# Mutating an antibody Fv against a Clostridiaceae helix-turn-helix protein

The target is a helix-turn-helix type 11 domain-containing protein from a Clostridiaceae bacterium.

Target sequence: MNLSSMKYKIITTFKGTPTQKLLYGYMLDLDMEEVTLSFNKISRDLKLSRRAVIDNINKLCKLGIIRKIPRTGEDGGSLANKYKLM

Starting heavy (HC) and light (LC) variable domains, each numbered sequentially: VH: EVQLLESGGGVVQPGGSLRLSCAASGFTSILDVENWVRQAPGRGLEWVSAIIQVIGETYYADSVKGRFTISRDNSKNTLYLQMNSLRAEDTAVYYCAKRRLFAIRRRPRRKQMYWGQGTLVTVSS VL: DIVMTQSPLSLPVTPGEPASISCRSSQSLVSRSGLNFLDWYLQKPGQSPQLLIYLASKRDSGVPDRFSGSGSGTDFTLKISRVEAEDVGVYYCMQFIQLPLTFGQGTRLEIK

Co-folded model of the target and the binder:
């Protein structure tokens, strides 16, 4: 079993749509346990609509693959979303 | 910080069985390779078995294949090694060890490898 | 299986002097992304192993900077710039590019 190609094996093994696999791969390459996501940047980088990015990130959360981290913000709630890779 | 604690070692006759446990505390990742590694008295380290939780696959050294079974209980965050048909050459300290699969480009927040303290298995008549 | 070969197997050193340990693999440990899937571990007397160097050259958290790793492909070296008494133990290299994981035979470092 070759461990150096495990990112590819994980992406091909998990049950999700091609878009969900692409988004998960994108997040794995960010090289952080917790990530702040810019939906506009992801939309540009992956050539997906912003709605498609949001909808599929939410589906990854439902699958338990990533988890949204609650932001303790003041009344200005425009902070970028944080997620944890599970 | 992740801490690993093995238990279940002891003295057993050849042909006997033991089940080792490795309880993990702290954050653990489905992206780790979870291993059993053993060390016979006065000898070096020998890999025994691994489970890769994210792909659901298990792997065994040829010397233990068909006799040992690795598994885990996700609700207890505990890794197991069921050892059957034990032989004298299985006598060793058994460690659980968790190695992170992916390289981290930046300064990592976690260690790349965790080891438990080990549990001694003695197979003698 | 990838065979890992260490030399020397016994390494007596005088405190304050440098030490060097060689590890060779029977196959390349370089991934397609250019990373070397090799670790160095220290097992102090009576303890479990602890990670020193990961990916051939990166120090794990809390490891003193007198430890350094180098090498690529099939040839790797662990160096200790000035040996201290607490460095006594058995040093292992390990490849993790594939399963089964395999270790070198170990290098016993002792104070003269």
């Amino acid at each position: 079993m070759n461990l150096s190609s495990m990112k590819y094996k994980i992406i091909t093994t998990f049950k999700g749509t091609p878009t969900q696999k692409l988004l998960y791969g994108y997040m794995l390459d960010l090289d952080m346990e917790e990530v702040t996501l810019s939906f506009n940047k992801i939309s540009r980088d992956l050539k997906l609509s912003r709605r498609a990015v949001i909808d599929n990130i939410n589906k990854l959360c439902k699958l338990g693959i990533i988890r949204k981290i609650p932001r303790t913000g003041e009344d200005g709630g425009s902070l970028a979303n944080k997620y944890k890779l599970m | 910080e992740v801490q690993l604690l093995e238990s279940g070692g002891g003295v057993v006759q050849p042909g006997g069985s033991l089940r080792l446990s490795c309880a993990a505390s702290g954050f653990t990742s489905i992206l780790d390779v979870e291993n059993w590694v053993r060390q016979a008295p006065g000898r070096g380290l020998e890999w025994v078995s691994a489970i890769i939780q994210v792909i659901g696959e298990t792997y065994y050294a040829d010397s233990v294949k068909g006799r040992f079974t690795i598994s885990r209980d996700n609700s207890k965050n505990t890794l197991y090694l069921q050892m059957n048909s034990l032989r004298a050459e299985d006598t060793a300290v058994y460690y659980c060890a968790k190695r992170r699969l992916f390289a981290i480009r930046r300064r990592p927040r976690r260690k790349q490898m965790y080891w438990g303290q080990g549990t001694l298995v003695t197979v003698s008549s | 299986d990838i065979v890992m070969t260490q030399s020397p197997l016994s390494l007596p050193v005088t405190p304050g002097e440098p030490a060097s340990i060689s590890c060779r693999s029977s196959q390349s440990l370089v991934s397609r992304s250019g990373l070397n899937f090799l670790d160095w571990y220290l097992q102090k007397p009576g303890q479990s192993p602890q990670l020193l160097i990961y990916l051939a050259s990166k120090r794990d958290s809390g490891v003193p900077d007198r430890f350094s790793g180098s090498g690529s492909g099939t040839d790797f070296t662990l160096k200790i710039s000035r040996v201290e008494a607490e460095d006594v133990g058995v040093y292992y290299c390990m490849q993790f590019i594939q399963l089964p994981l395999t270790f070198g035979q170990g290098t016993r470092l002792e104070i003269k």

All structures and binding outcomes here come from computation, and none from experiment.

1. Here LC Phe96→Tyr, in CDR-L3, is examined. Predicted binding is unaffected, so the starting design remains the incumbent. Both rings only graze target Leu3, which probably leaves the added hydroxyl little to do. Elsewhere, HC Arg105 gains a salt bridge to target Asp31 while HC Ile104 stops packing against it.

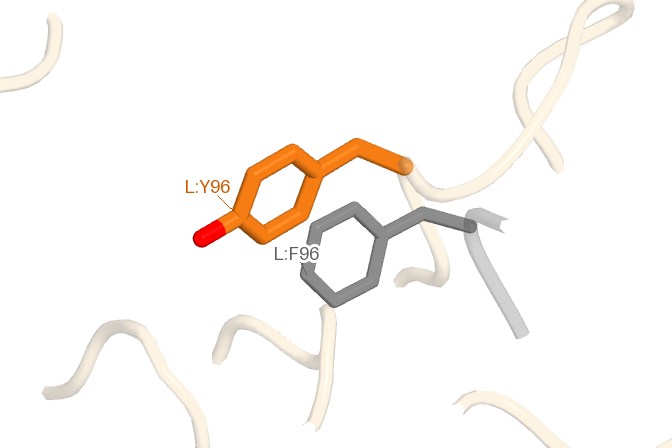
LC Phe96→Tyr, with the old side chain gray and the new one orange; target residues, blue in these close-ups, are too distant to appear here. Only one of the repeated predictions is pictured each time, with dashes for its possible hydrogen bonds; a bond that most other predictions lack is treated as absent in the text.

2. The predicted binding call for LC Phe37→Trp, in CDR-L1, is no change, and the incumbent stays. Phenylalanine rests against target Ser4, and the larger indole also reaches Leu3. HC Leu101 picks up target Leu3 too, but HC Ile30 loses its packing on target Met86, so gains and losses may cancel.

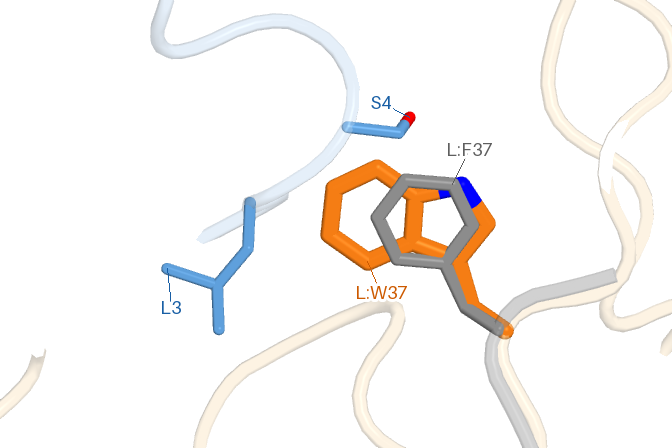
LC Phe37→Trp beside target Leu3 and Ser4, with the old binder overlaid on the new pose.

3. Looking at LC Ile97→Asn, in CDR-L3, the computed verdict is unfavorable, and the mutation is dropped. Isoleucine makes a main-chain hydrogen bond with the backbone of target Leu3. Asparagine could in principle do likewise, but this variant cannot be placed on the target with confidence. A small polar side chain may support the loop less well, though that remains a guess.

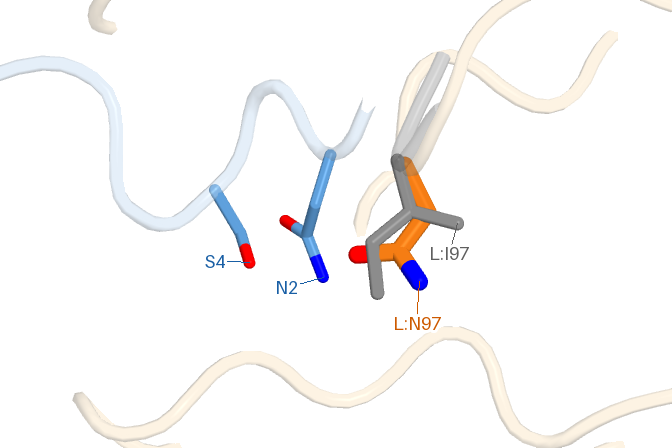
LC Ile97→Asn near target Asn2 and Ser4, with the variant overlaid on the earlier design's pose.

4. With HC Gly56→Asn, in CDR-H2, the modelled complex appears as stable as the incumbent, which is retained. Neither residue touches the target consistently, so the added amide has no evident partner. The backbone hydrogen bond from HC Ile30 to target Met86 disappears without apparent cost.

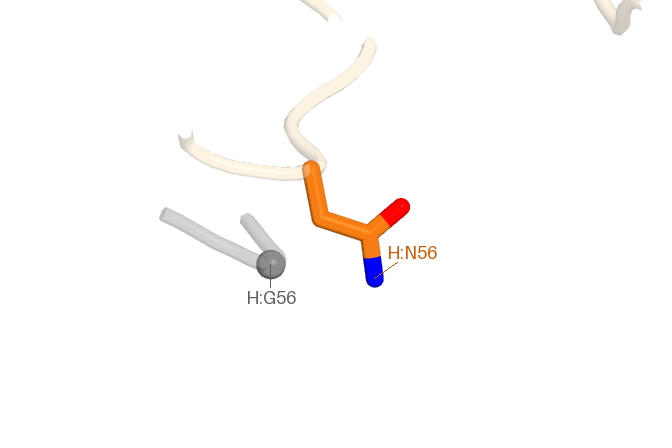
HC Gly56→Asn, with no target residue near enough to draw.

5. The predicted effect of HC Ile104→Asn, in CDR-H3, is neutral, and isoleucine stays. It packs against target Asp31, whereas asparagine only brushes that residue, and the HC Ile30 backbone bond is again lost. A hydrocarbon lying against a charged residue probably contributes little in the first place.

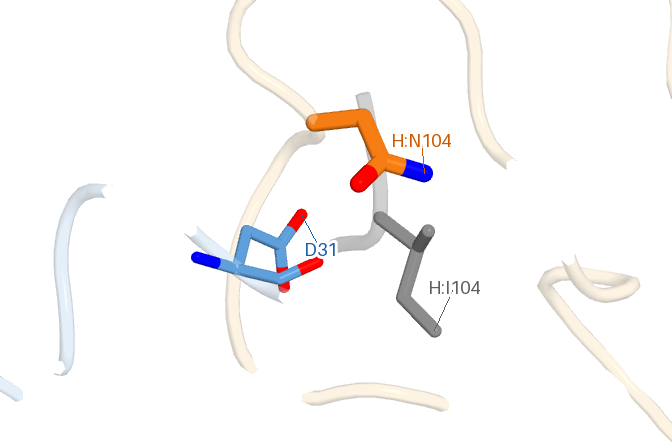
HC Ile104→Asn next to target Asp31.

6. Here HC Leu101→Tyr, in CDR-H3, is examined. Computed binding is essentially unchanged, and the variant is set aside. Leucine packs on target Met6, while tyrosine lies against Leu3 instead. HC Ile52 replaces HC Ile55 on target Met6, HC Leu31 gains target Leu28, and the HC Ile30 backbone bond goes. Nonpolar contact seems to be redistributed with no net benefit.

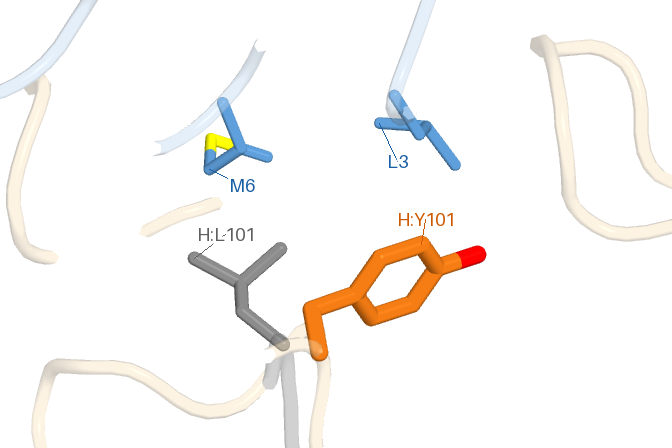
HC Leu101→Tyr with target Leu3 and Met6.

7. For HC Ile104→Leu, the predicted call is no change, so the incumbent holds. Isoleucine contacts only target Asp31. Leucine spreads across Asp31, Met32 and Glu33 and hydrogen-bonds to Asp31 through its backbone, while HC Arg105 adds a main-chain bond to the same residue. Extra contacts on this acidic loop need not mean tighter predicted binding.

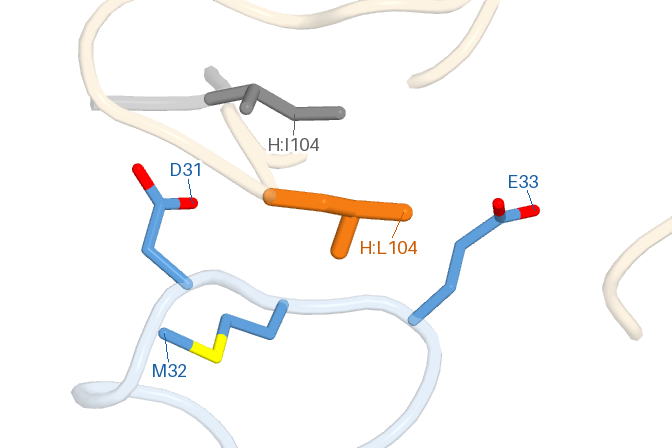
HC Ile104→Leu alongside target Asp31, Met32 and Glu33.

8. Looking at HC Ile104→Ala, the computed verdict is neutral, and the mutation is not kept. The methyl group scarcely reaches target Asp31, where isoleucine packs. Since asparagine, leucine and alanine all match isoleucine, this side chain appears largely dispensable.

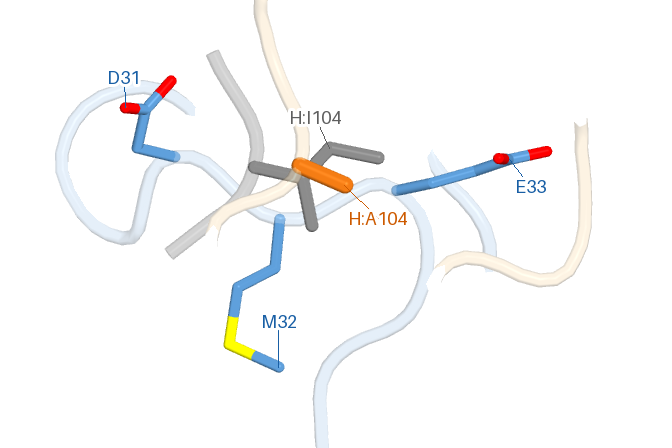
HC Ile104→Ala near target Asp31, Met32 and Glu33, with the old binder overlaid on the new pose.

9. Carrying LC Ile97→Met, the complex is predicted to be about as stable as the incumbent, which remains. Methionine preserves the backbone bond to target Leu3, adds another to Ser4 and packs against that serine. At target Asp31, an HC Arg105 salt bridge replaces HC Ile104 packing. Together with the asparagine variant, this suggests that LC position 97 prefers a hydrophobic side chain but tolerates different shapes.

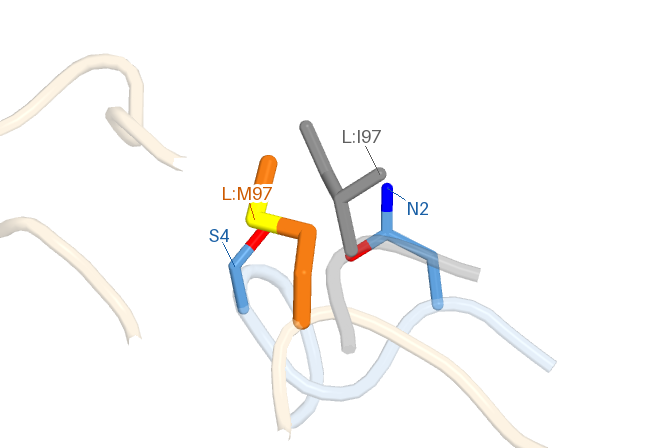
LC Ile97→Met near target Asn2 and Ser4.

10. The predicted effect of HC Ile30→Arg, in CDR-H1, is strongly positive, and this variant becomes the incumbent. Arginine keeps the backbone bond to Met86, the target's last residue, but gives up isoleucine's packing there. HC Leu31 gains target Leu28, and an HC Arg105 salt bridge supplants HC Ile104 packing at target Asp31. HC Arg110 also comes close to the like-charged target Lys84.

Both gained contacts have appeared separately in neutral variants, so they do not readily explain so large an improvement. Arginine's positive charge might suit the end of the target chain, but no salt bridge is seen there.

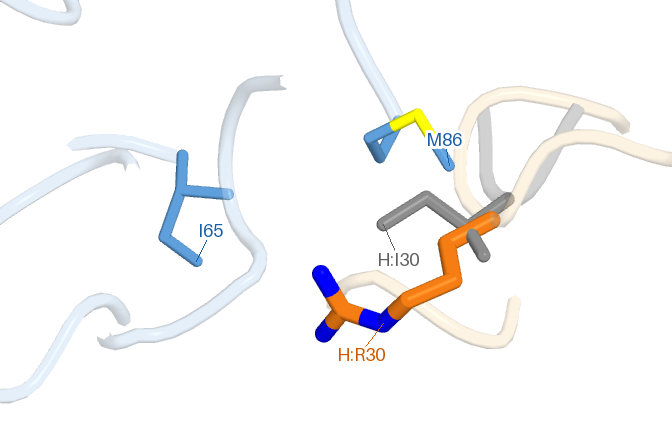
HC Ile30→Arg with target Ile65 and Met86.

11. Here HC Arg30→Ser is examined. Predicted binding is diminished, so arginine is carried forward. Serine retains the main-chain bond to target Met86 and adds a side-chain hydrogen bond to its backbone, while HC Arg105 loses packing on target Asp31. As arginine outperforms both serine and isoleucine, its length or charge may matter more than an extra hydrogen bond.

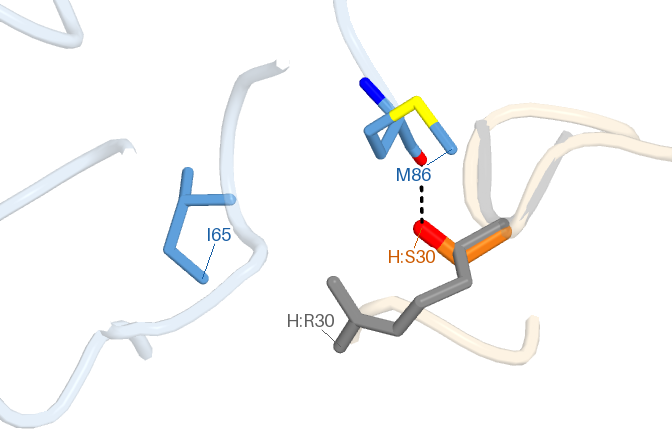
HC Arg30→Ser with target Ile65 and Met86.

12. The computed call for LC Phe37→Met is no change, and phenylalanine is retained. The ring's packing on target Ser4 is lost, and methionine finds no lasting contact, although LC Phe96 now packs on target Leu3. With tryptophan also neutral, this position seems peripheral.

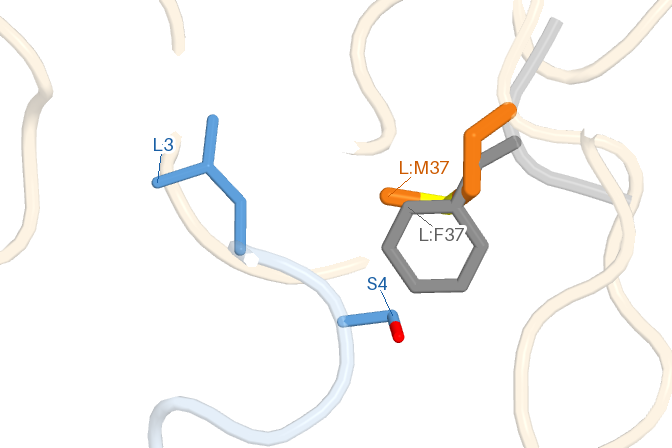
LC Phe37→Met near target Leu3 and Ser4.

13. Looking at HC Arg110→Ser, in CDR-H3, the predicted verdict is favorable, and the variant becomes the incumbent, with HC Arg30 retained. Arg110 packs against target Glu33 and forms a salt bridge with it, but also sits near the positive target Lys84. Serine hydrogen-bonds to Glu33 without that charge conflict, so relief of repulsion plausibly outweighs the lost salt bridge. Meanwhile, HC Ile52 gains target Met6, and HC Arg30 loses its backbone bond to target Met86.

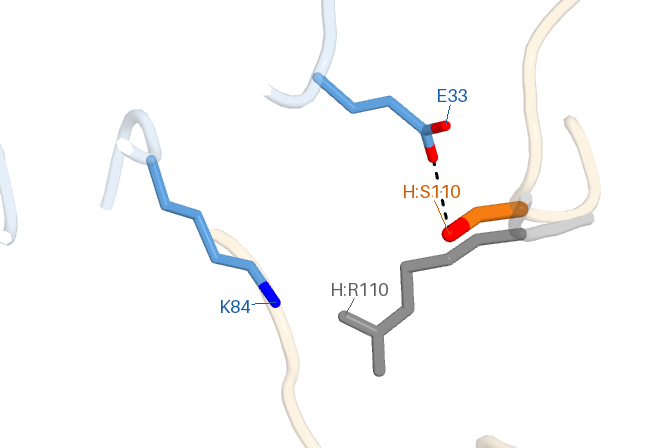
HC Arg110→Ser with target Glu33 and Lys84.

14. With HC Tyr59→Thr, in CDR-H2, the modelled complex appears as stable as the incumbent, so tyrosine stays. Its ring packs on target Met1, which the shorter threonine hardly reaches. HC Ile55 and HC Glu57 now contact that methionine and may compensate.

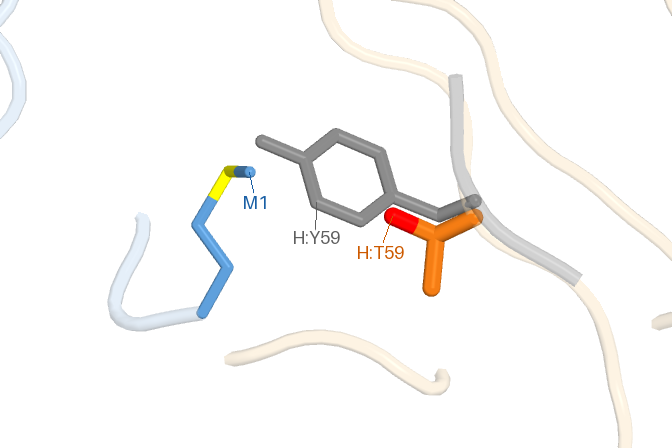
HC Tyr59→Thr beside target Met1.

15. The predicted effect of HC Ile55→Asp, in CDR-H2, is strongly negative, and the mutation is rejected. Isoleucine lies across target Met6, Lys9, Ile10 and Thr13, along one helix. Aspartate keeps only Lys9, with which it forms a salt bridge, and HC Ala103 loses its packing on target Met32. One ion pair apparently cannot replace broad hydrophobic coverage, especially as HC Glu57 already pairs with that lysine in the incumbent.

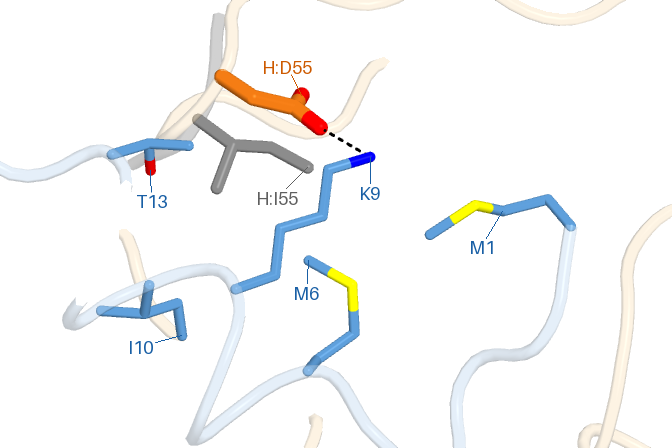
HC Ile55→Asp with target Met1, Met6, Lys9, Ile10 and Thr13.

The best design overall carries HC Ile30→Arg/Arg110→Ser. It is predicted to bind far better than the starting design, although its modelled interface is only moderately confident.

Final sequences: VH: EVQLLESGGGVVQPGGSLRLSCAASGFTSRLDVENWVRQAPGRGLEWVSAIIQVIGETYYADSVKGRFTISRDNSKNTLYLQMNSLRAEDTAVYYCAKRRLFAIRRRPRSKQMYWGQGTLVTVSS VL: DIVMTQSPLSLPVTPGEPASISCRSSQSLVSRSGLNFLDWYLQKPGQSPQLLIYLASKRDSGVPDRFSGSGSGTDFTLKISRVEAEDVGVYYCMQFIQLPLTFGQGTRLEIK

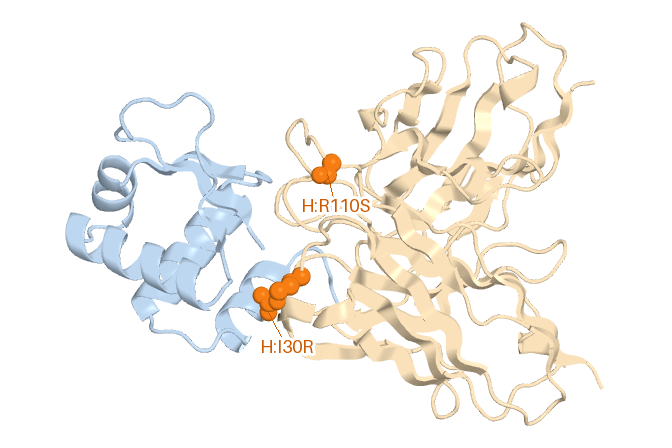
The final complex, with the target pale blue, the binder pale orange and the side chains at HC positions 30 and 110 as orange spheres.

The predictions favor nonpolar coverage of the target helix bearing Met6 and Ile10. HC Ile55 is the best-supported contributor, joined in the model by HC Ile52, Val54, Leu101 and Phe102, with HC Glu57 pairing with target Lys9. At the target's N-terminus, LC Ile97 and Leu99 bond to the backbone of Leu3 and Met1, and a hydrophobic residue is preferred at LC position 97.

Near target Met86, the predictions favor arginine at HC position 30. At the acidic loop, HC Arg105 and Arg100 pair with target Asp31 and Glu33, while HC position 110 does better with a small, neutral hydrogen-bonding side chain. HC positions 56, 59, 101 and 104 and LC positions 37 and 96 tolerate the substitutions tried, without gain. The models argue against aspartate at HC position 55, serine at HC position 30, positive charge beside target Lys84 and, less certainly, asparagine at LC position 97.